Mutating a nanobody against a DUF1844 protein

The target was a DUF1844 domain-containing protein from the Cyanobacteriota/Melainabacteria group, possibly a single domain of it: MRNDSDTNIAVPIAQDRLQGLEQELLAAETKYGLQSGEAGLALMALVEFLQTRPGNEERIKRLNERIDEIYEIYKAACEE

The starting nanobody was: QVQLVESGGGLVQPGGSLRLSCAASGFTLSLNWNYWVRQAPGKGPEWLSHMISTPYNTKYTDSVKGRFTISRDNAKNTLYLQMNSLKPDDTAVYYCVAISILEIGLQYWGQGTQVTVSS

Modelled complex:
């Protein structure tokens, strides 16, 4: 059972969280680089949020490709 | 103290199934890259599958794609590998591995669990 307060709170909170996650990603990319572990963590948090909502499949695919690129860097470092 | 403990290995006939478990303590699996790696006798490690953050971000090597499924229960801090349609070539020691996102070069390994696929 949903009521009006739950519906209203959920929509604004979800948009605020998305904006915050996007800004954290930009900040990590700017300060540490596009292929940094910090960017990777921010990408993972953004993907986790987007996966709870419909309509983001293509965006999630592109974000996962970036995460995979960073992962390969960190995996290769462990093989050295 | 960081620890990864694998379980669920054993002897199984070709075509059979097994589910491996990896219980983590001392760190959070979902904040790291999680892997299954196997090492067959006389061979180097083969990186089978990884999971990043959620079950929707998974990747498999061609030799196991469609047969193996990686999953994670974050509440139990446990990683799983469901292995179906097992072949003799799947015989190996299977390891759970976590690679640190923030400390490049840092990784954690379990002690491994033996899987033997034989008639």
């Amino acid at each position: 059972m949903r009521n009006d307060s739950d519906t209203n709170i959920a929509v604004p909170i979800a948009q605020d969280r998305l904006q915050g996650l996007e800004q954290e990603l930009l900040a990590a990319e700017t300060k540490y680089g596009l292929q940094s572990g910090e960017a990777g963590l921010a990408l993972m948090a953004l993907v986790e949020f987007l996966q709870t909502r419909p309509g983001n499949e293509e965006r999630i695919k592109r974000l996962n490709e970036r995460i995979d690129e960073i992962y390969e860097i960190y995996k290769a470092a462990c093989e050295e | 103290q960081v620890q990864l403990v694998e379980s669920g290995g054993g002897l199984v006939q070709p075509g059979g199934s097994l589910r491996l478990s990896c219980a983590a303590s001392g760190f959070t699996l979902s904040l790291n890259w999680n892997y299954w790696v196997r090492q067959a006798p006389g061979k180097g490690p083969e990186w089978l599958s990884h999971m990043i953050s959620t079950p929707y971000n998974t990747k498999y090597t061609d030799s196991v794609k469609g047969r193996f499924t990686i999953s994670r229960d974050n509440a139990k801090n446990t990683l799983y590998l469901q292995m179906n349609s097992l072949k003799p070539d799947d015989t190996a020691v299977y390891y759970c591995v976590a690679i640190s996102i923030l400390e490049i070069g840092l990784q954690y390994w379990g002690q491994g669990t033996q899987v033997t696929v034989s008639s």

The site was helical. It included a largely nonpolar surface formed by the target's Leu41, Met44, Ile67, Ile70, Tyr71 and Tyr74, along with polar residues such as Glu48, Gln51, Asn64 and Asp68. Both chains are numbered sequentially, without an antibody scheme. Every structure and effect on binding was computed, not measured.

The first variant, I52G+L102N, was predicted to be damaging. In CDR2, Ile52 had packed against the target's Met44, Ile67 and Tyr71, while Leu102 in CDR3 lay against its Glu38 and Leu41. The variant could not be placed reliably. Both mutations removed hydrophobic surface, so either could have been responsible.

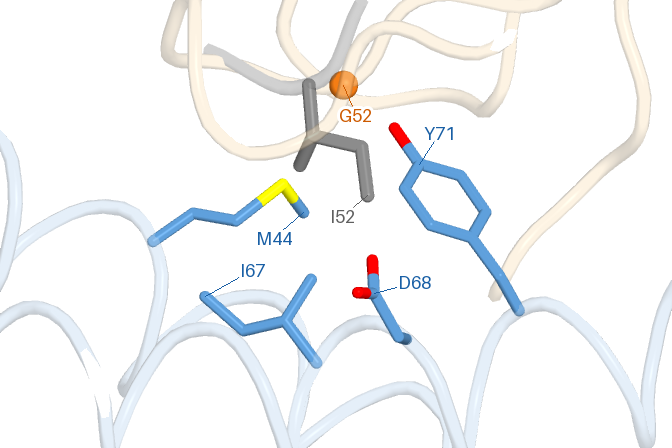
I52G beside target Met44, Ile67, Asp68 and Tyr71, with the old side chain gray, the new orange and the target blue. In every panel, a dashed line is a polar contact in that particular model; the discussion ignores those that don't recur across predictions.

S30R was predicted to be advantageous and became the best design so far. Ser30 in CDR1 had only grazed the target's Met44, whereas the long, positively charged arginine formed a salt bridge with its Glu48. That pairing probably explained the gain, although CDR3 also picked up packing against the target's Tyr74 and Gly40.

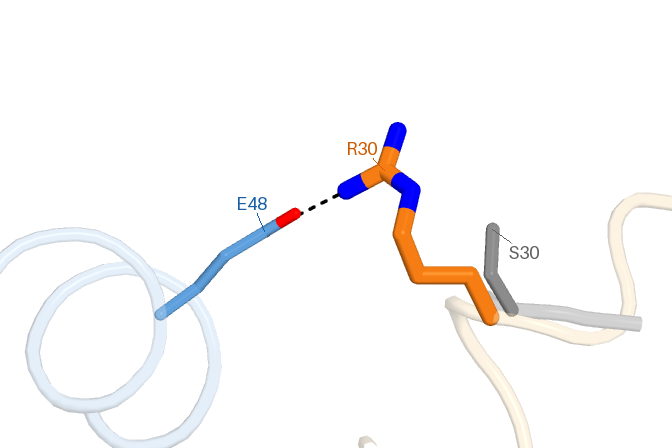
S30R with target Glu48.

For I52L, the prediction was damaging, and isoleucine stayed. Ile52 had rested on the target's Ile67, Asp68 and Tyr71. Leucine is the same size but branches farther from the backbone. With no dependable model of this complex, the cause remained uncertain.

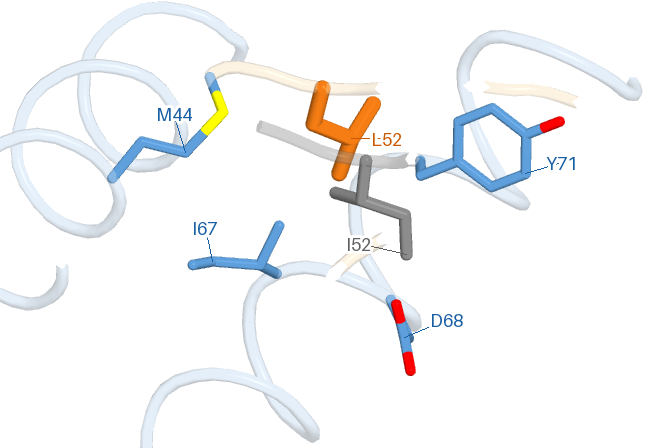
I52L near target Met44, Ile67, Asp68 and Tyr71.

L31N+W33F, in CDR1, was predicted to be advantageous and was carried forward. Asn31 touched the target's Leu41 as leucine had, and Phe33 kept tryptophan's packing against its Ile70, Tyr71 and Tyr74. The binder's Ile101 gained a backbone hydrogen bond to that Tyr74. A smaller ring may have let CDR3 settle, but neither mutation was tested alone.

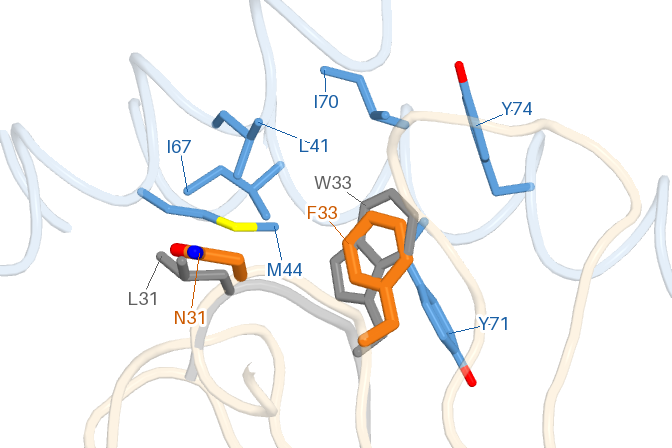
W33F and L31N with target Leu41, Met44, Ile67, Ile70, Tyr71 and Tyr74.

Y56T was also predicted to be advantageous, giving a new best design so far. Tyr56 in CDR2 had packed against the target's Gln51, while the smaller threonine only brushed its Gln51, Ile60 and Asn64. These lighter contacts did not explain the improvement.

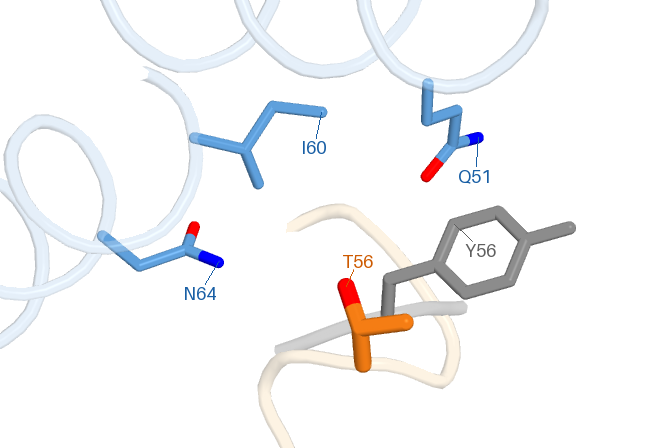
Y56T near target Gln51, Ile60 and Asn64.

R30F+S53Y was predicted to be severely damaging. Phe30 gave up the salt bridge to the target's Glu48 and found no stable replacement. Tyr53 in CDR2 kept serine's contact with the target's Met44 and added packing and a hydrogen bond to Glu48. Perhaps a neutral hydroxyl was a poor substitute for a charge, though tyrosine's bulk could also have hurt.

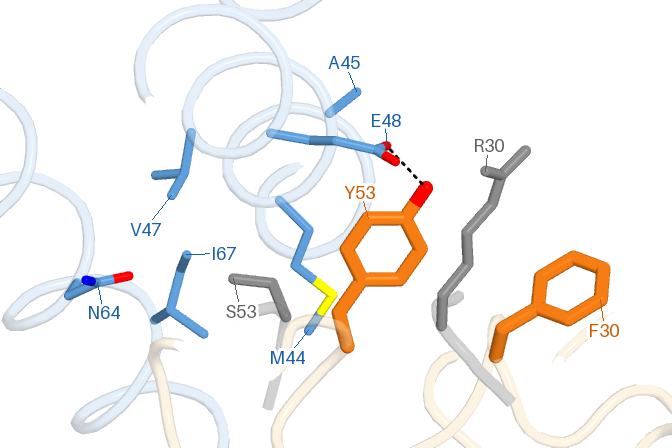
S53Y and R30F with target Met44, Ala45, Val47, Glu48, Asn64 and Ile67.

The prediction for F33L+L102I was likewise severely damaging. Phe33 had spanned the target's Met44, Ile70, Tyr71 and Tyr74, and Leu102 had met its Glu38 and Leu41. Both mutations preserved hydrophobicity while changing shape, but no trustworthy binding geometry emerged to show which mattered.

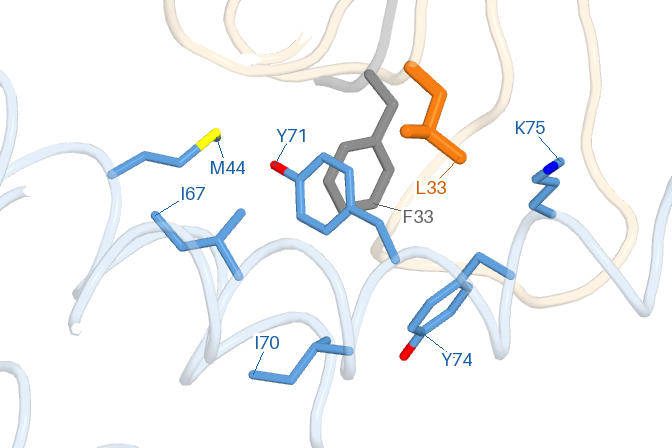
F33L among target Met44, Ile67, Ile70, Tyr71, Tyr74 and Lys75.

R30K+K59H was predicted to be damaging. Lys30 preserved the salt bridge to the target's Glu48, but His59 in CDR2 made only a hydrogen bond to its Asp68, where lysine had made a salt bridge. The cost could have come from that weaker pairing or from losing arginine's broad guanidinium group. A new hydrogen bond from the binder's His50 to the target's Tyr71 did not compensate.

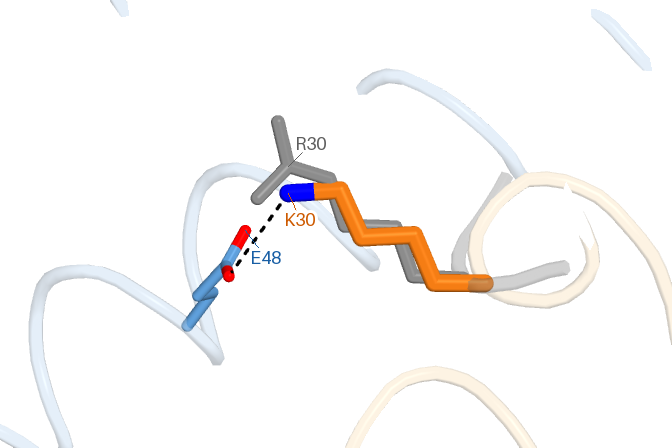
R30K with target Glu48.

F33I+H50Y was predicted to be highly damaging. Ile33 kept the target's Tyr71 and reached its Lys75, but lost Met44, Ile70 and Tyr74. In CDR2, His50 had packed on the same Tyr71, whereas Tyr50 merely skimmed the target's Asp68 and Lys75. The binder's Ile101 also left the target's Gly37 and Gly40, suggesting a wider disturbance.

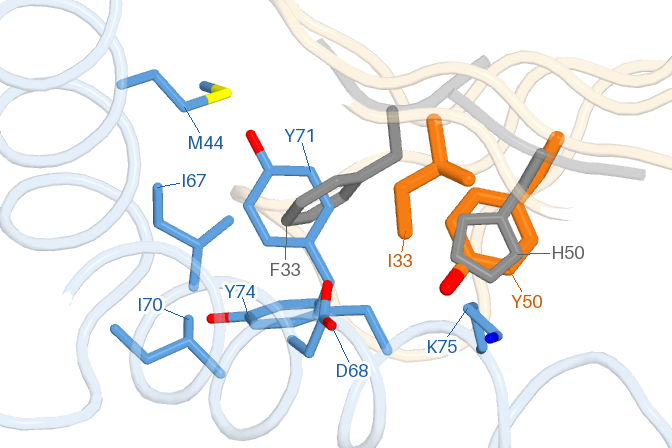
F33I and H50Y with target Met44, Ile67, Asp68, Ile70, Tyr71, Tyr74 and Lys75.

In CDR3, I99L+I104T was predicted to be strongly damaging. Leu99 retained isoleucine's contacts with the target's Tyr74, Lys75 and Cys78 and added Tyr71. Thr104, smaller and more polar than isoleucine, barely reached the target's Tyr74 and Ala77. That lost packing was a plausible cause, although it was not isolated.

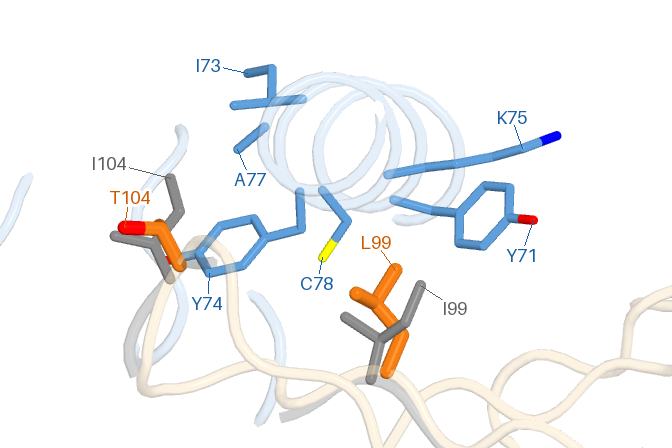
I99L and I104T with target Tyr71, Ile73, Tyr74, Lys75, Ala77 and Cys78.

F33V alone was predicted to be severely damaging. Where the ring had covered the target's Met44, Ile70, Tyr71 and Tyr74, valine reached only Tyr71. The binder's Ile101 gained contacts with both tyrosines, but its His50 lost Tyr71. A small branched side chain apparently could not fill this broad hydrophobic patch.

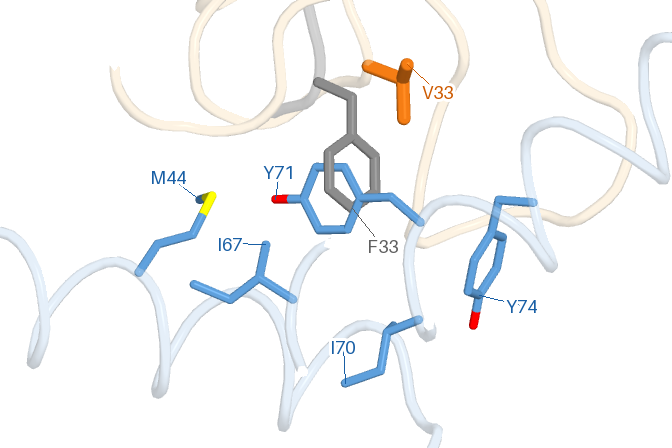
F33V with target Met44, Ile67, Ile70, Tyr71 and Tyr74.

L106M was predicted to be tolerated, with essentially no change, and was not kept. Both side chains at this CDR3 position only grazed the target's Cys78, consistent with a peripheral role.

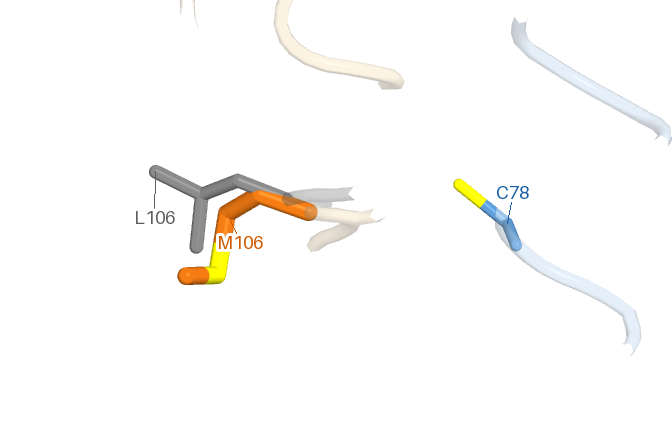
L106M near target Cys78.

I52L, now in a background containing L31N, W33F and Y56T, was predicted to be advantageous and was adopted. Leu52 kept the target's Ile67, Asp68 and Tyr71 but released Met44. The binder's Thr56 gained packing on the target's Ile60 and a hydrogen bond to its Asn64, while the binder's Asn57 lost its own bond to Asn64. The reversal from the earlier result suggested that leucine's value depended on its neighbors, perhaps Thr56.

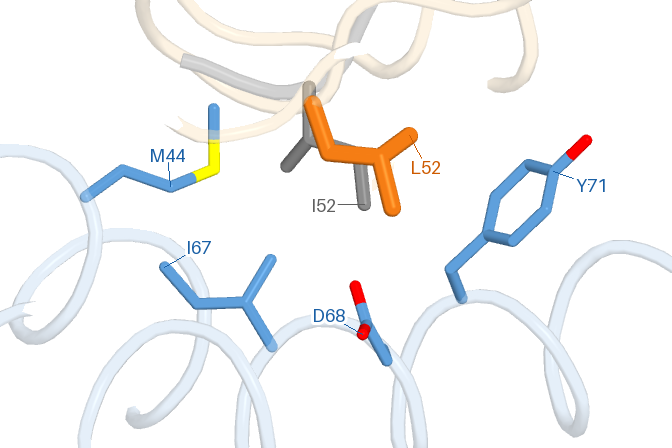
I52L beside target Met44, Ile67, Asp68 and Tyr71.

I99L+I101L was predicted to be tolerated, leaving the best design so far unchanged. Leu99 traded the target's Cys78 for Tyr71. Leu101 still covered the target's Gly37, Gly40 and Leu41, adding Met44 but losing the backbone hydrogen bond to Tyr74. The binder's Phe33 exchanged that Tyr74 for Met44 and Ile67. Gains and losses may have balanced.

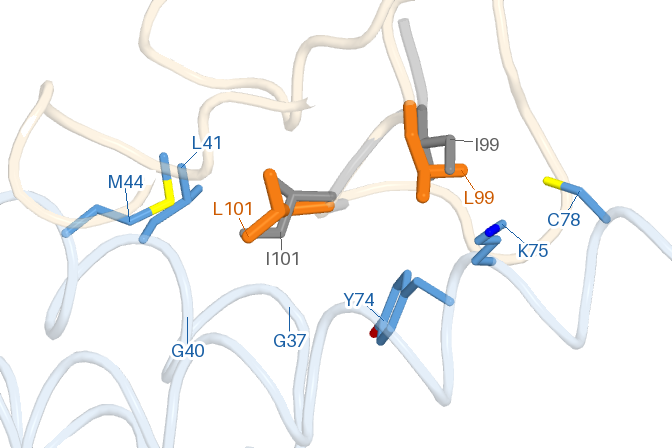
I101L and I99L with target Gly37, Gly40, Leu41, Met44, Tyr74, Lys75 and Cys78.

N32Y+I101L was predicted to be advantageous and became the best design so far. Leu101 and Phe33 changed partners just as in the previous variant, while Tyr32 in CDR1, like asparagine before it, scarcely touched the target's Met44. Tyrosine may have supported the loop, or retaining Ile99 may have let a benefit of Leu101 show. The contacts could not distinguish these explanations.

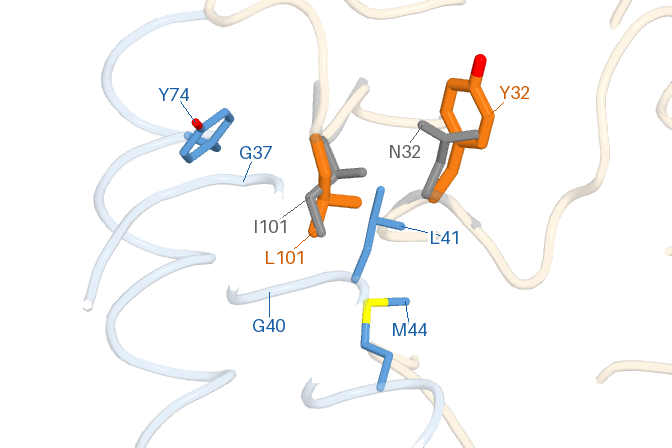
I101L and N32Y with target Gly37, Gly40, Leu41, Met44 and Tyr74.

L52M was predicted to be damaging. Methionine kept the target's Ile67 and Tyr71 but lost Asp68, and the binder's Thr56 lost its packing on the target's Ile60 and a hydrogen bond to Asn64. Although the binder's Lys59 gained a salt bridge to Asp68, the flexible, unbranched methionine seemed to position CDR2 less well.

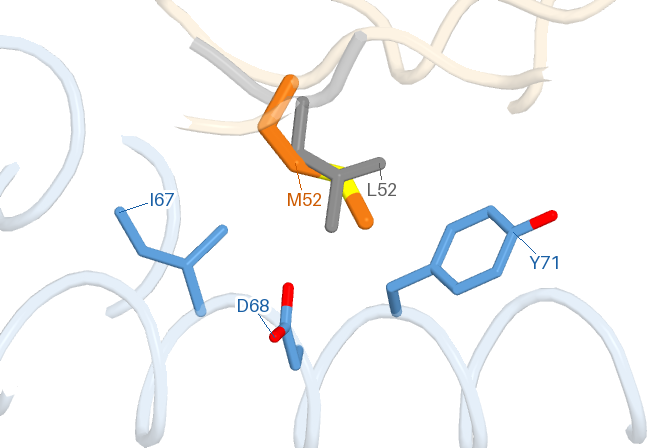
L52M with target Ile67, Asp68 and Tyr71.

P55H+L102Y was predicted to be advantageous and was retained. Pro55 in CDR2 had brushed the target's Gln51, while His55 made no lasting contact. Tyr102 kept the target's Leu41 but lost Glu38, and the binder's Ser53 gained a hydrogen bond to the target's Asn64. Removing proline's constraint may have allowed that bond, but the two mutations could not be separated.

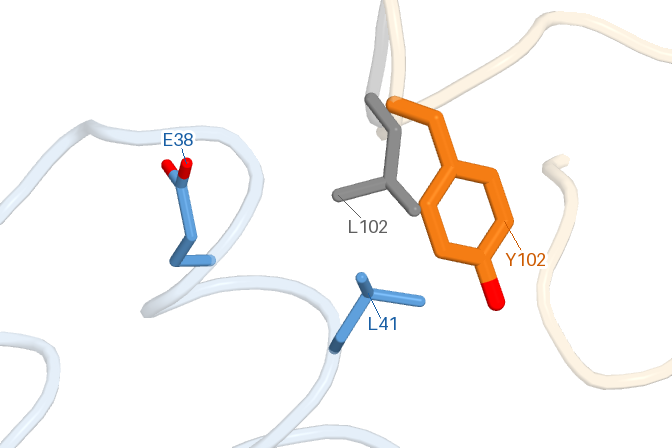
L102Y near target Glu38 and Leu41.

R30K+F33S was predicted to be severely damaging. Arg30 had packed and paired with the target's Glu48, and Phe33 had covered its Met44, Ile67, Ile70 and Tyr71. No reliable complex was obtained. Given the valine result, replacing the ring with a small polar side chain was the likelier cause, though lysine may have contributed.

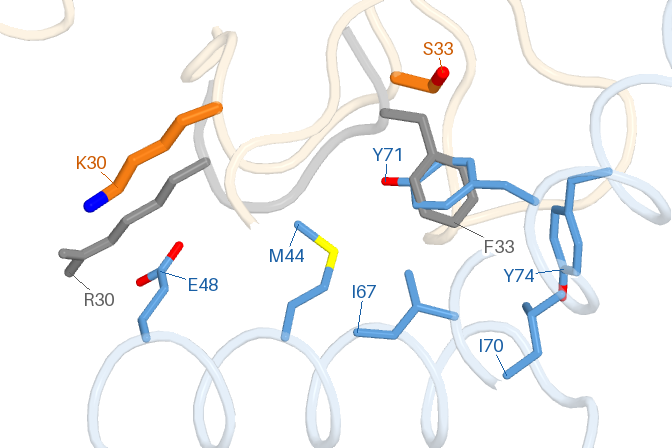
F33S and R30K with target Met44, Glu48, Ile67, Ile70, Tyr71 and Tyr74.

The best design overall carried S30R+L31N+N32Y+W33F+I52L+P55H+Y56T+I101L+L102Y. It was predicted to be far better than the start, with a confidently modelled interface: QVQLVESGGGLVQPGGSLRLSCAASGFTLRNYFNYWVRQAPGKGPEWLSHMLSTHTNTKYTDSVKGRFTISRDNAKNTLYLQMNSLKPDDTAVYYCVAISLYEIGLQYWGQGTQVTVSS

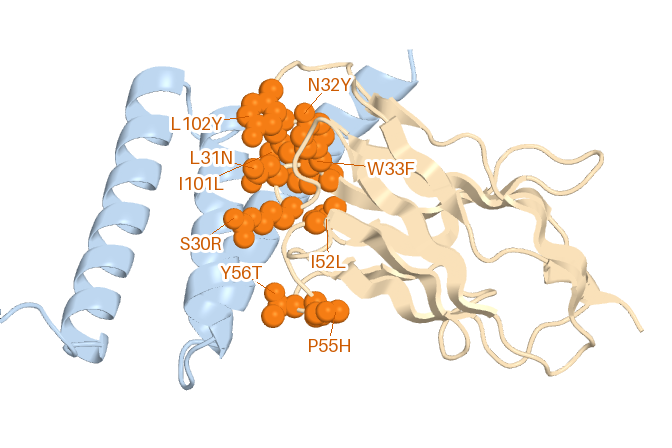
The final complex, with the target pale blue, the binder pale orange and side chains differing from the start as orange spheres.

For this target, the predictions favored an aromatic ring at binder position 33, covering the target's Met44, Ile67, Ile70 and Tyr71, and arginine at position 30, opposite its Glu48. In CDR2 they favored His50 and a branched hydrophobic residue at 52 against the target's Tyr71, with leucine preferred only in the later background. Small polar residues at binder positions 53, 56 and 57 supplied hydrogen bonds to the target's Asn64 and Asp68. In CDR3, the favored design placed hydrophobic Ile99 and Ile104 along the target's Tyr74 to Cys78 stretch, Leu101 over its exposed glycines and Met44, and Tyr102 against its Leu41.

The predictions argued most clearly against small side chains at binder position 33 and methionine at 52. Removing the charge at 30 or 59, enlarging 50 or 53, and making 102 or 104 small and polar also appeared unfavorable, although each was seen only alongside another mutation.